One arginine stands out at this site on SufU, a bacterial zinc-dependent sulfurtransferase: in the starting model, acidic side chains from two helices of a 63-residue minibinder converge on it. The structures and binding verdicts described here all come from computation, with no experiment behind them.

The target sequence is: MNLLEDLYKDIILRHYKSPHNYGPLESANVRVVGDNPSCGDQIELQVETDGEQIADVRFRGQGCAISQASASLMTDLVKGKTWAEALELERKFKSMILDGAPPAPELGDLAALSGVHKLAARVKCATLAWNALEQAAQEARTKAQGT

The starting binder is: PVSRRPMAIALFLIYLDIVFRNGGRMGPEEERELRALSPEEREFAYRAFREDRDWLRENYGIQ

Structure prediction before any mutation:
């Protein structure tokens, strides 16, 4: 038995079967949809934001274990953060998934997804929610400036 | 020598899709992923799937 392997499996399974922050957010003022055209996975993010901070975030949609667990863990991590902080976390996450970098400590339980680097075909699954977050950040900036 | 933990987790993620999305069957995506592996890696993958089945049964009462 490998304790770290078991911990990672447990984190992944819990977030896949009982995702955190799942469902609609009535107070959302930014809504974005991310699609993975390779496999048909889809994630919708609903964000409450003042343009600088992510006050609340929820997601819904369907997809593989990777995309669902990534969205669940991401929403836990970025809730309450500024957009600048969230996008820096995205960069660190993508470095782990795309380049195989050791997980930055700030990623917390997202380190459980580090093995996705070995699955070239599944990288888009892991980044789907984060790409939607990046779109949400852009929309939040535009909304704050234009309203 | 390359650590097998990242591969074991990757294979667990594939196995979750086999169990929960594909009804216990290997889907086309999973078949393609396994065919891309070396024979040694494929042998490791099938062993890992059996361990994952037992792990799910023992720890979560699944299947």

That arginine is target R122, and its partners are binder D17, E29, E30 and E33. The binder's first helix also lays nonpolar side chains against target I12, I66 and L119, while its third helix meets target D6, K9, D10 and L13. Every mutation is in the binder, and each mutant is built from and compared with the working design, the best sequence so far.

The first mutant, E30D with L56I, scores far below the starting design. Binder E30, in helix 2, forms a salt bridge with target R122, and L56, in helix 3, rests against target L13. Aspartate shortens the acid's reach, and isoleucine branches closer to the backbone. Either could disturb the fit, but the mutant cannot be placed reliably on the target.

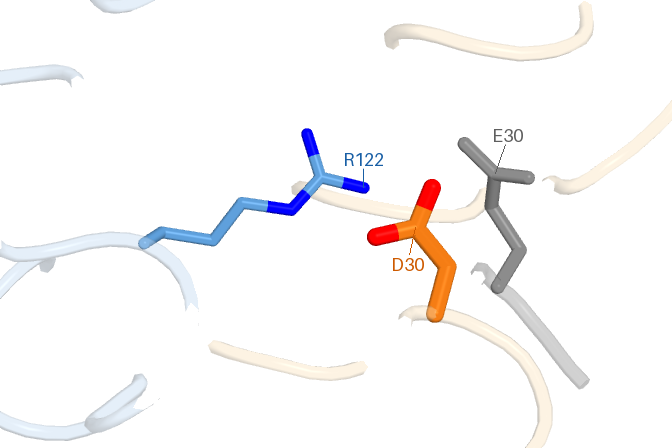
E30D near target R122, overlaid on the earlier pose, with the old side chain gray, the new one orange and the target blue. These views use one predicted model apiece and draw its polar contacts as dashes; the text counts only contacts that most of the models share.

R21I alone gives a much poorer predicted binder. Binder R21, in helix 1, pairs with target D41 and lies against G63 and C64. Isoleucine has neither the charge nor the length for that role, which probably explains why no dependable binding arrangement emerges.

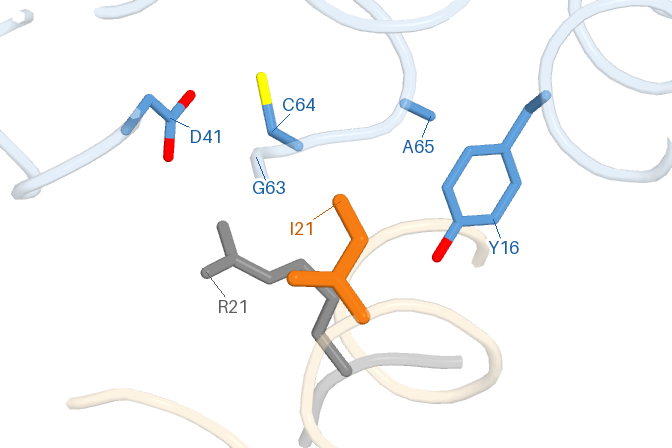
R21I with target Y16, D41, G63, C64 and A65.

Together, P6H and W55Y score far below the working design. Binder P6, early in helix 1, touches target K118. Binder W55, in helix 3, hydrogen-bonds to target D6 and covers K9 and D10. Tyrosine is still aromatic but holds its donor elsewhere, and histidine adds polar bulk. The mutant's placement is uncertain, and the two effects cannot be separated.

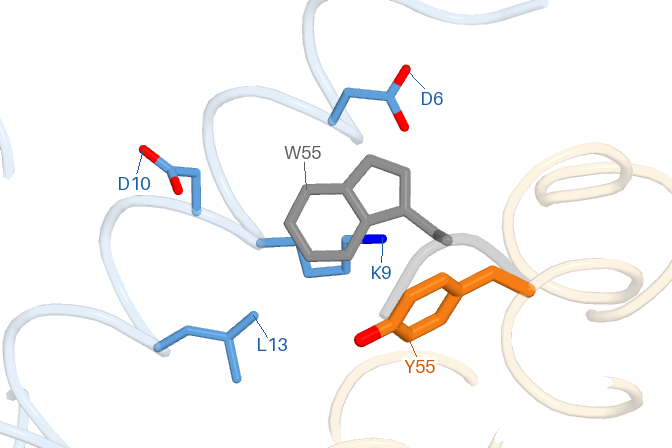
W55Y with target D6, K9, D10 and L13.

The mutant carrying R21Y and Y60R is a far poorer predicted binder. It gives up the charge that pairs with target D41, along with the helix 3 tyrosine that hydrogen-bonds to target D10 and leans on target L13. No trustworthy complex is predicted. Given R21I, losing the arginine may be enough, so we learn little about Y60R itself.

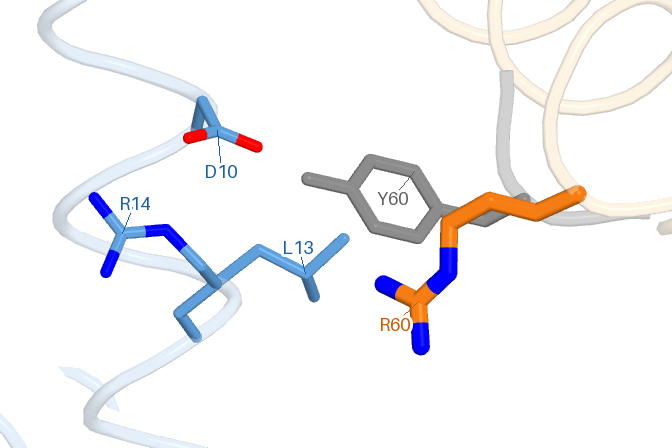
Y60R overlaid on the earlier pose, with target D10, L13 and R14.

Combining R5V with F20V leaves the score about level, and the working design stays as it is. In helix 1, binder R5 touches target L4, whereas valine there meets L4, E5 and Y8. At position 20, valine keeps the phenylalanine's contact with target Y16 but loses K17. The changes may offset each other, or both positions may be tolerant.

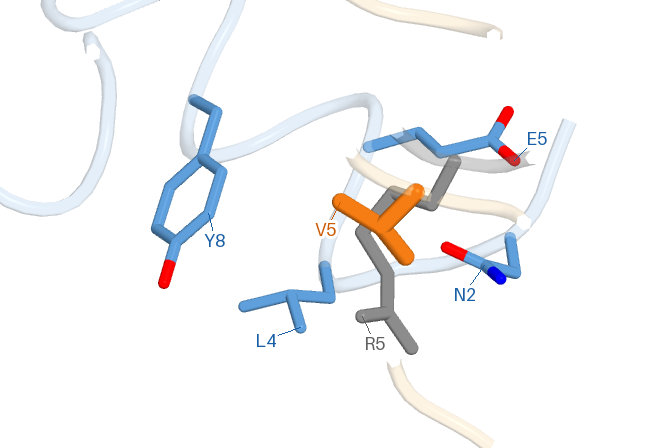
R5V with target N2, L4, E5 and Y8.

With E30Q and L56H, the score falls far below that of the working design. Glutamine removes a charge facing target R122, and histidine puts a polar ring where leucine met target L13. There is no reliable complex to inspect. Two different pairs of substitutions at these positions have now fared badly, though neither shows which position is sensitive.

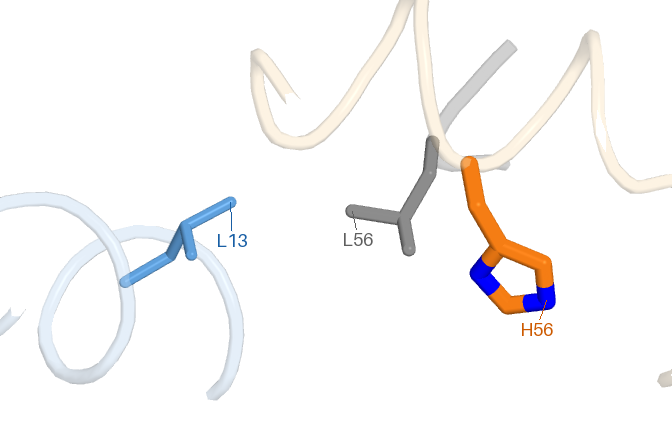
L56H beside target L13.

F12S with L13Y makes a much poorer predicted binder. Both original helix 1 residues touch target I12, with binder F12 also reaching target K9 and binder L13 reaching target I66. Serine may leave a gap and tyrosine may crowd its neighbors, but without a credible placement these remain guesses.

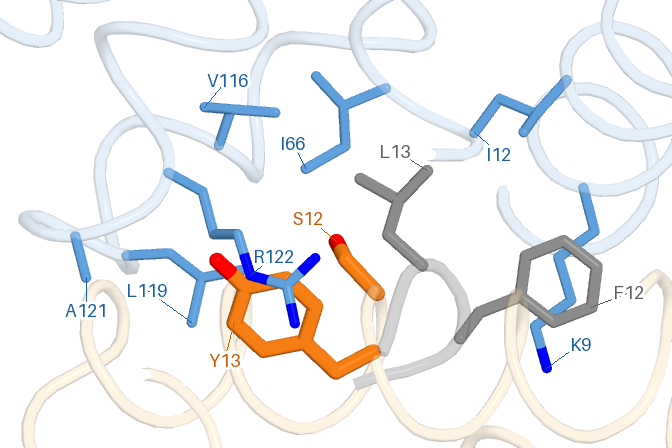
F12S and L13Y overlaid on the earlier pose, with target residues including K9, I12 and I66.

The pair M7L and E29Q scores above the working design, and both mutations are carried forward. In helix 1, methionine touches target K118, while leucine turns to target L119, a natural nonpolar partner. In helix 2, glutamine gives up a salt bridge to target R122 and only grazes C39, A121 and R122. Better leucine packing or less crowding among the binder's acids could explain the gain, so neither mutation gets sole credit.

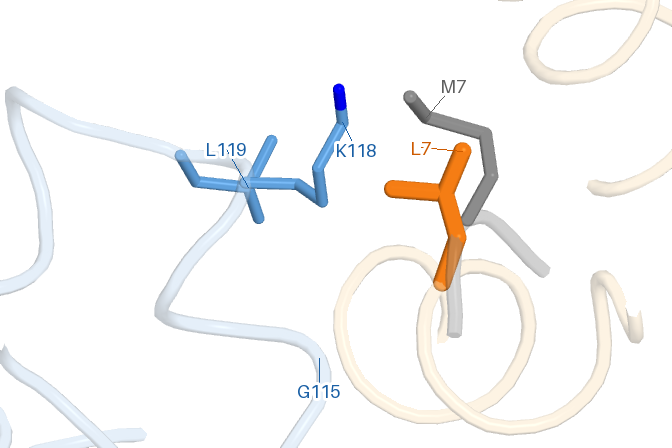
M7L with target G115, K118 and L119.

On this new background, L13I with D17T is a poorer predicted binder. Isoleucine keeps target I66 but exchanges I12 and A65 for L119. Binder D17, in helix 1, accepts a hydrogen bond from the backbone of target A65, touches C64 and forms a salt bridge with R122. Threonine reaches only R122, through a hydrogen bond and packing. Losing the link between two parts of the target is a plausible cost, although L13I may contribute.

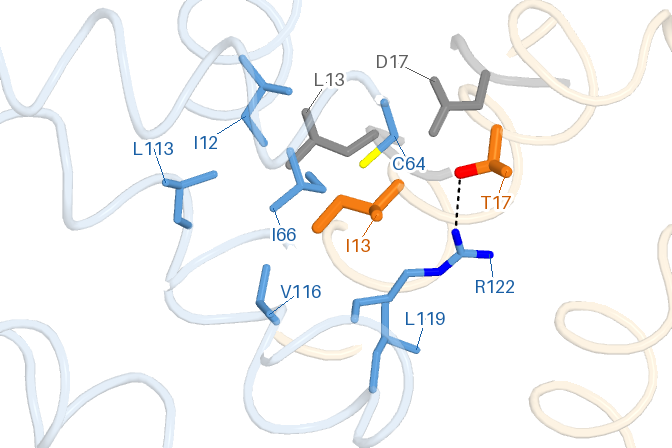
L13I and D17T with target residues including I12, C64, I66, L119 and R122.

L16M and Y60K together score far below the working design. In helix 1, methionine retains the leucine's contacts with target L13 and Y16 and adds A65. Lysine replaces the tyrosine's hydrogen bond to target D10 with a salt bridge and still touches target L13. Some contacts disappear elsewhere, including binder A10 with target V116, but the contacts do not readily explain so large a drop.

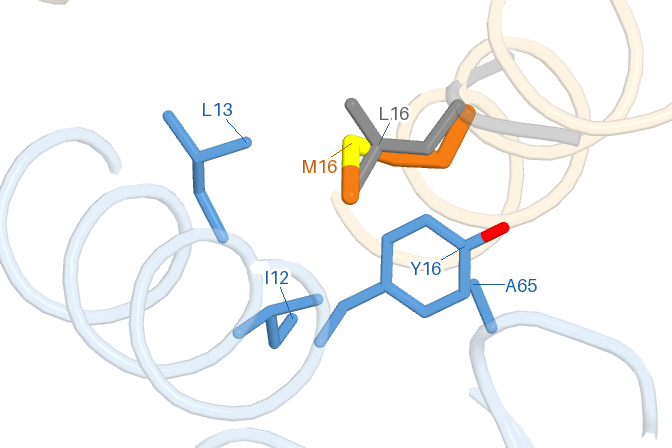
L16M with target I12, L13, Y16 and A65.

R5E scores about the same as the working design and is not retained. Like the arginine, the glutamate lies against target L4 and E5, and it adds a hydrogen bond to the backbone of target E5. That a charge reversal matters so little suggests a permissive position, in keeping with the earlier valine mutant.

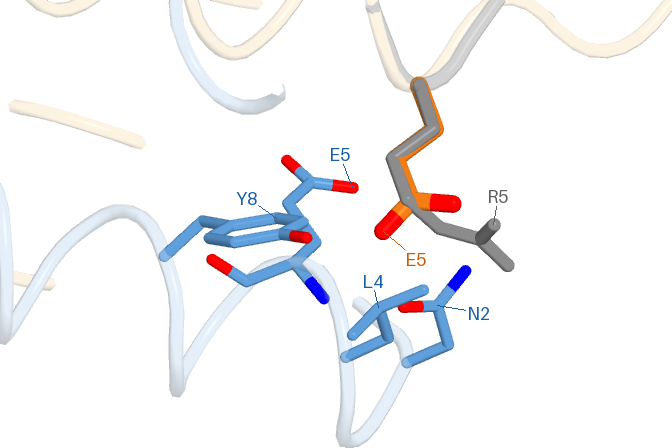
R5E with target N2, L4, E5 and Y8.

Pairing F12V with R21K yields a far poorer predicted binder. Binder F12 spans target K9, I12 and L13, whereas valine reaches only K9. Lysine at position 21 stays against target G63 and C64 and pairs with D41, but lacks the hydrogen bond that arginine makes to the G63 backbone in this working design. Lost aromatic coverage, lost arginine geometry or both may be responsible.

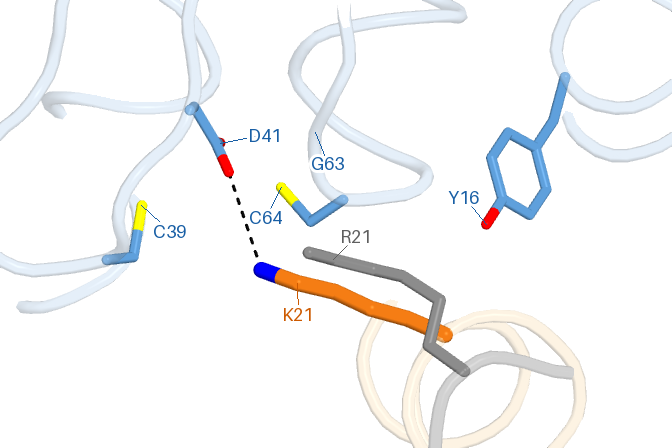
R21K with target Y16, C39, D41, G63 and C64.

The mutant with F20W and W55H scores below the working design. The larger ring at position 20 extends from target Y16 to target L13 and K17. The smaller ring at 55 hydrogen-bonds to target D10 instead of D6 and no longer covers K9. The cost may lie there, though the added bulk at position 20 is not tested separately.

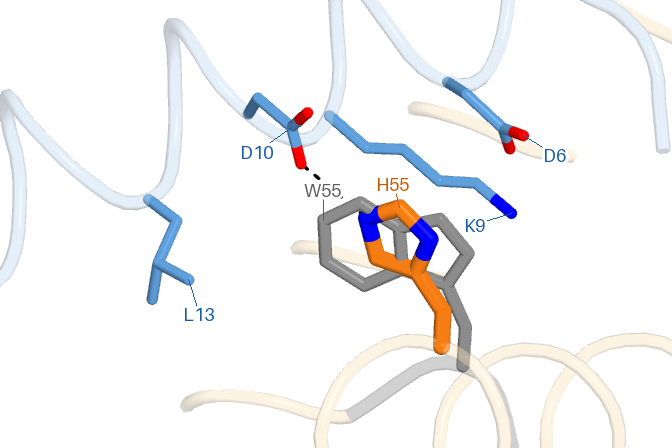
W55H with target D6, K9, D10 and L13.

L13A is a better predicted binder and becomes the working design. Binder L13 touches target I12, A65 and I66, while alanine keeps only I66. Elsewhere, binder L16 gains target A65 and binder W55 adds packing against target D6, although other contacts are lost, including binder F12 with target I12. This single mutation earns the credit, perhaps because a small, helix-favoring side chain lets helix 1 settle more comfortably. A residue can touch less of the target and still serve the design better.

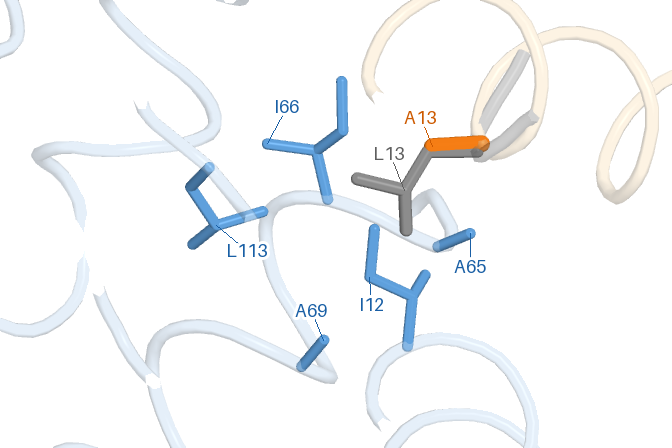
L13A with target I12, A65, I66, A69 and L113.

Introducing F12R and E33R sends the score far below the working design's. Binder F12 now lies on target K9 and L13, and binder E33, in helix 2, touches target A121 and pairs with R122. Each new arginine would bring positive charge near a positive target residue. Repulsion is a reasonable inference, though the prediction settles on no convincing complex.

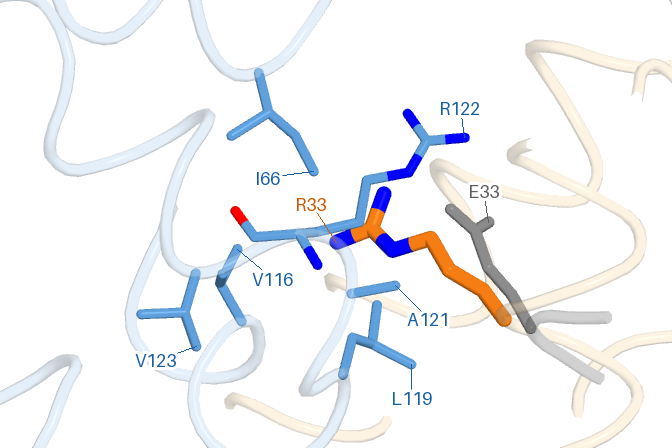
E33R overlaid on the earlier pose, with target residues including L119, A121 and R122.

By itself, I14Q produces a much poorer predicted binder. Binder I14, in helix 1, fits against target L119 and R122, whereas glutamine makes only glancing contact with R122. The position appears to need a nonpolar side chain, which suits both a leucine and the hydrocarbon stem of an arginine.

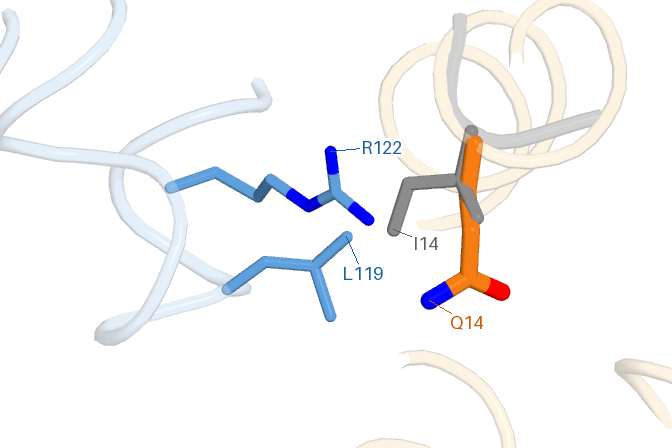
I14Q with target L119 and R122.

L7Q combined with F20V scores far below the working design. Position 7 shifts from target L119 to K118, and binder I14 loses L119 as well. Valine at 20 again keeps target Y16 and drops K17. Since F20V was tolerated alongside R5V, suspicion falls on L7Q and the uncovering of L119, but the backgrounds differ and the case is not closed.

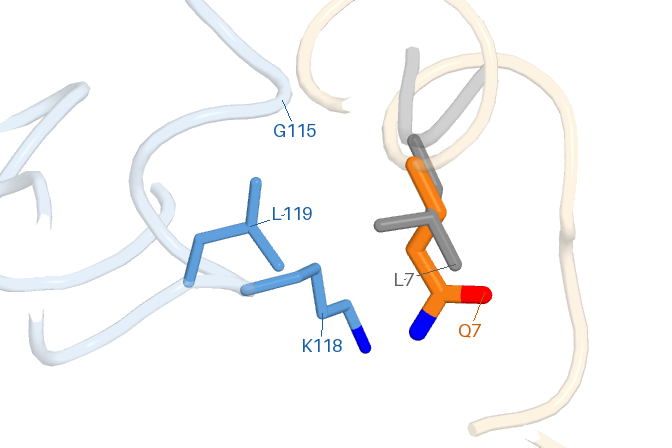
L7Q with target G115, K118 and L119.

E41L makes no appreciable difference to the score, so the glutamate stays. Binder E41, in helix 3, forms a salt bridge with target K118, while leucine finds no lasting partner. Target L119 meanwhile gains binder L11 and loses A10 and I14. This salt bridge seems dispensable, as ion pairs exposed to water often are.

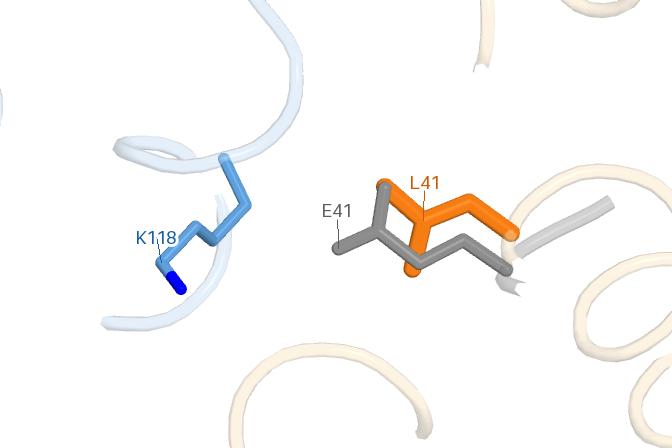
E41L beside target K118.

P6A with E33D gives a better predicted binder, and both are kept. Alanine, like the proline, only brushes target S114 and G115. Aspartate preserves the salt bridge and packing with target R122 but lets go of A121. Binder V2 now meets target H117 and K118, and binder I9 reaches target A112, while binder L7 and A10 leave target L119. Removing proline may let the binder's N-terminal end adjust, but the shorter acid could also be responsible.

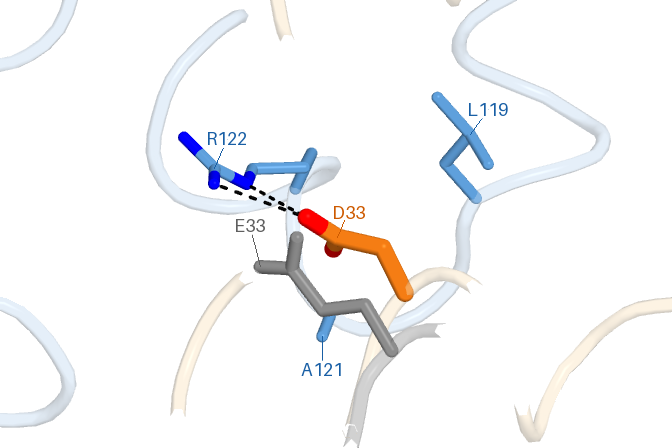
E33D with target L119, A121 and R122.

This mutant is the best overall. It carries P6A, M7L, L13A, E29Q and E33D, scores far above the starting design and has a confidently predicted interface.

Its sequence is: PVSRRALAIALFAIYLDIVFRNGGRMGPQEERDLRALSPEEREFAYRAFREDRDWLRENYGIQ

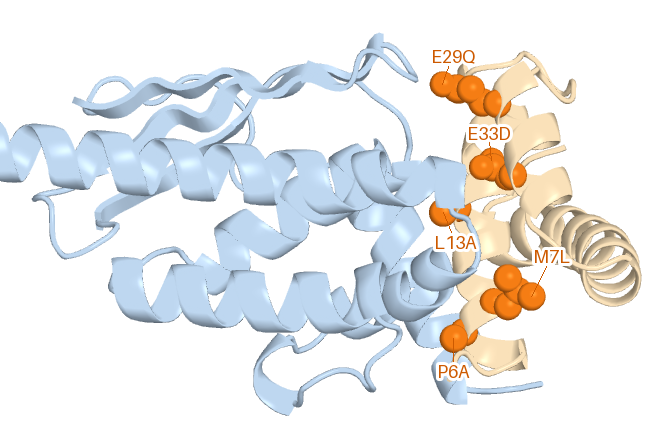
The final complex, with the target pale blue, the binder pale orange and the side chains that differ from the start as orange spheres.

What, then, does SufU want from a binder? Around target R122, the predictions favor acids at binder positions 17, 30 and 33, with D17 also accepting a hydrogen bond from the backbone of target A65. A further acid at 29 is unnecessary. Single mutations give the firmest guidance in helix 1: alanine over leucine at 13, facing target I66; nonpolar isoleucine at 14, against target L119 and R122; and arginine at 21, beside target D41, G63 and C64.

With less certainty, because the mutations come in pairs, the predictions favor leucine at binder positions 7 and 16 and phenylalanine at 12. They also favor keeping binder W55, L56 and Y60, which offer packing and hydrogen bonds to the target helix bearing D6, K9, D10 and L13. Binder positions 5 and 41 appear to allow more freedom.

For predicted binding, the changes to avoid are removing R21 and placing a polar residue such as glutamine at 14. The paired mutants also caution against polar residues at 7 or 12, extra bulk at 13 and positive charge facing target R122. A salt bridge or an added contact is no guarantee of a better predicted binder, since its value depends on how the neighboring side chains fit.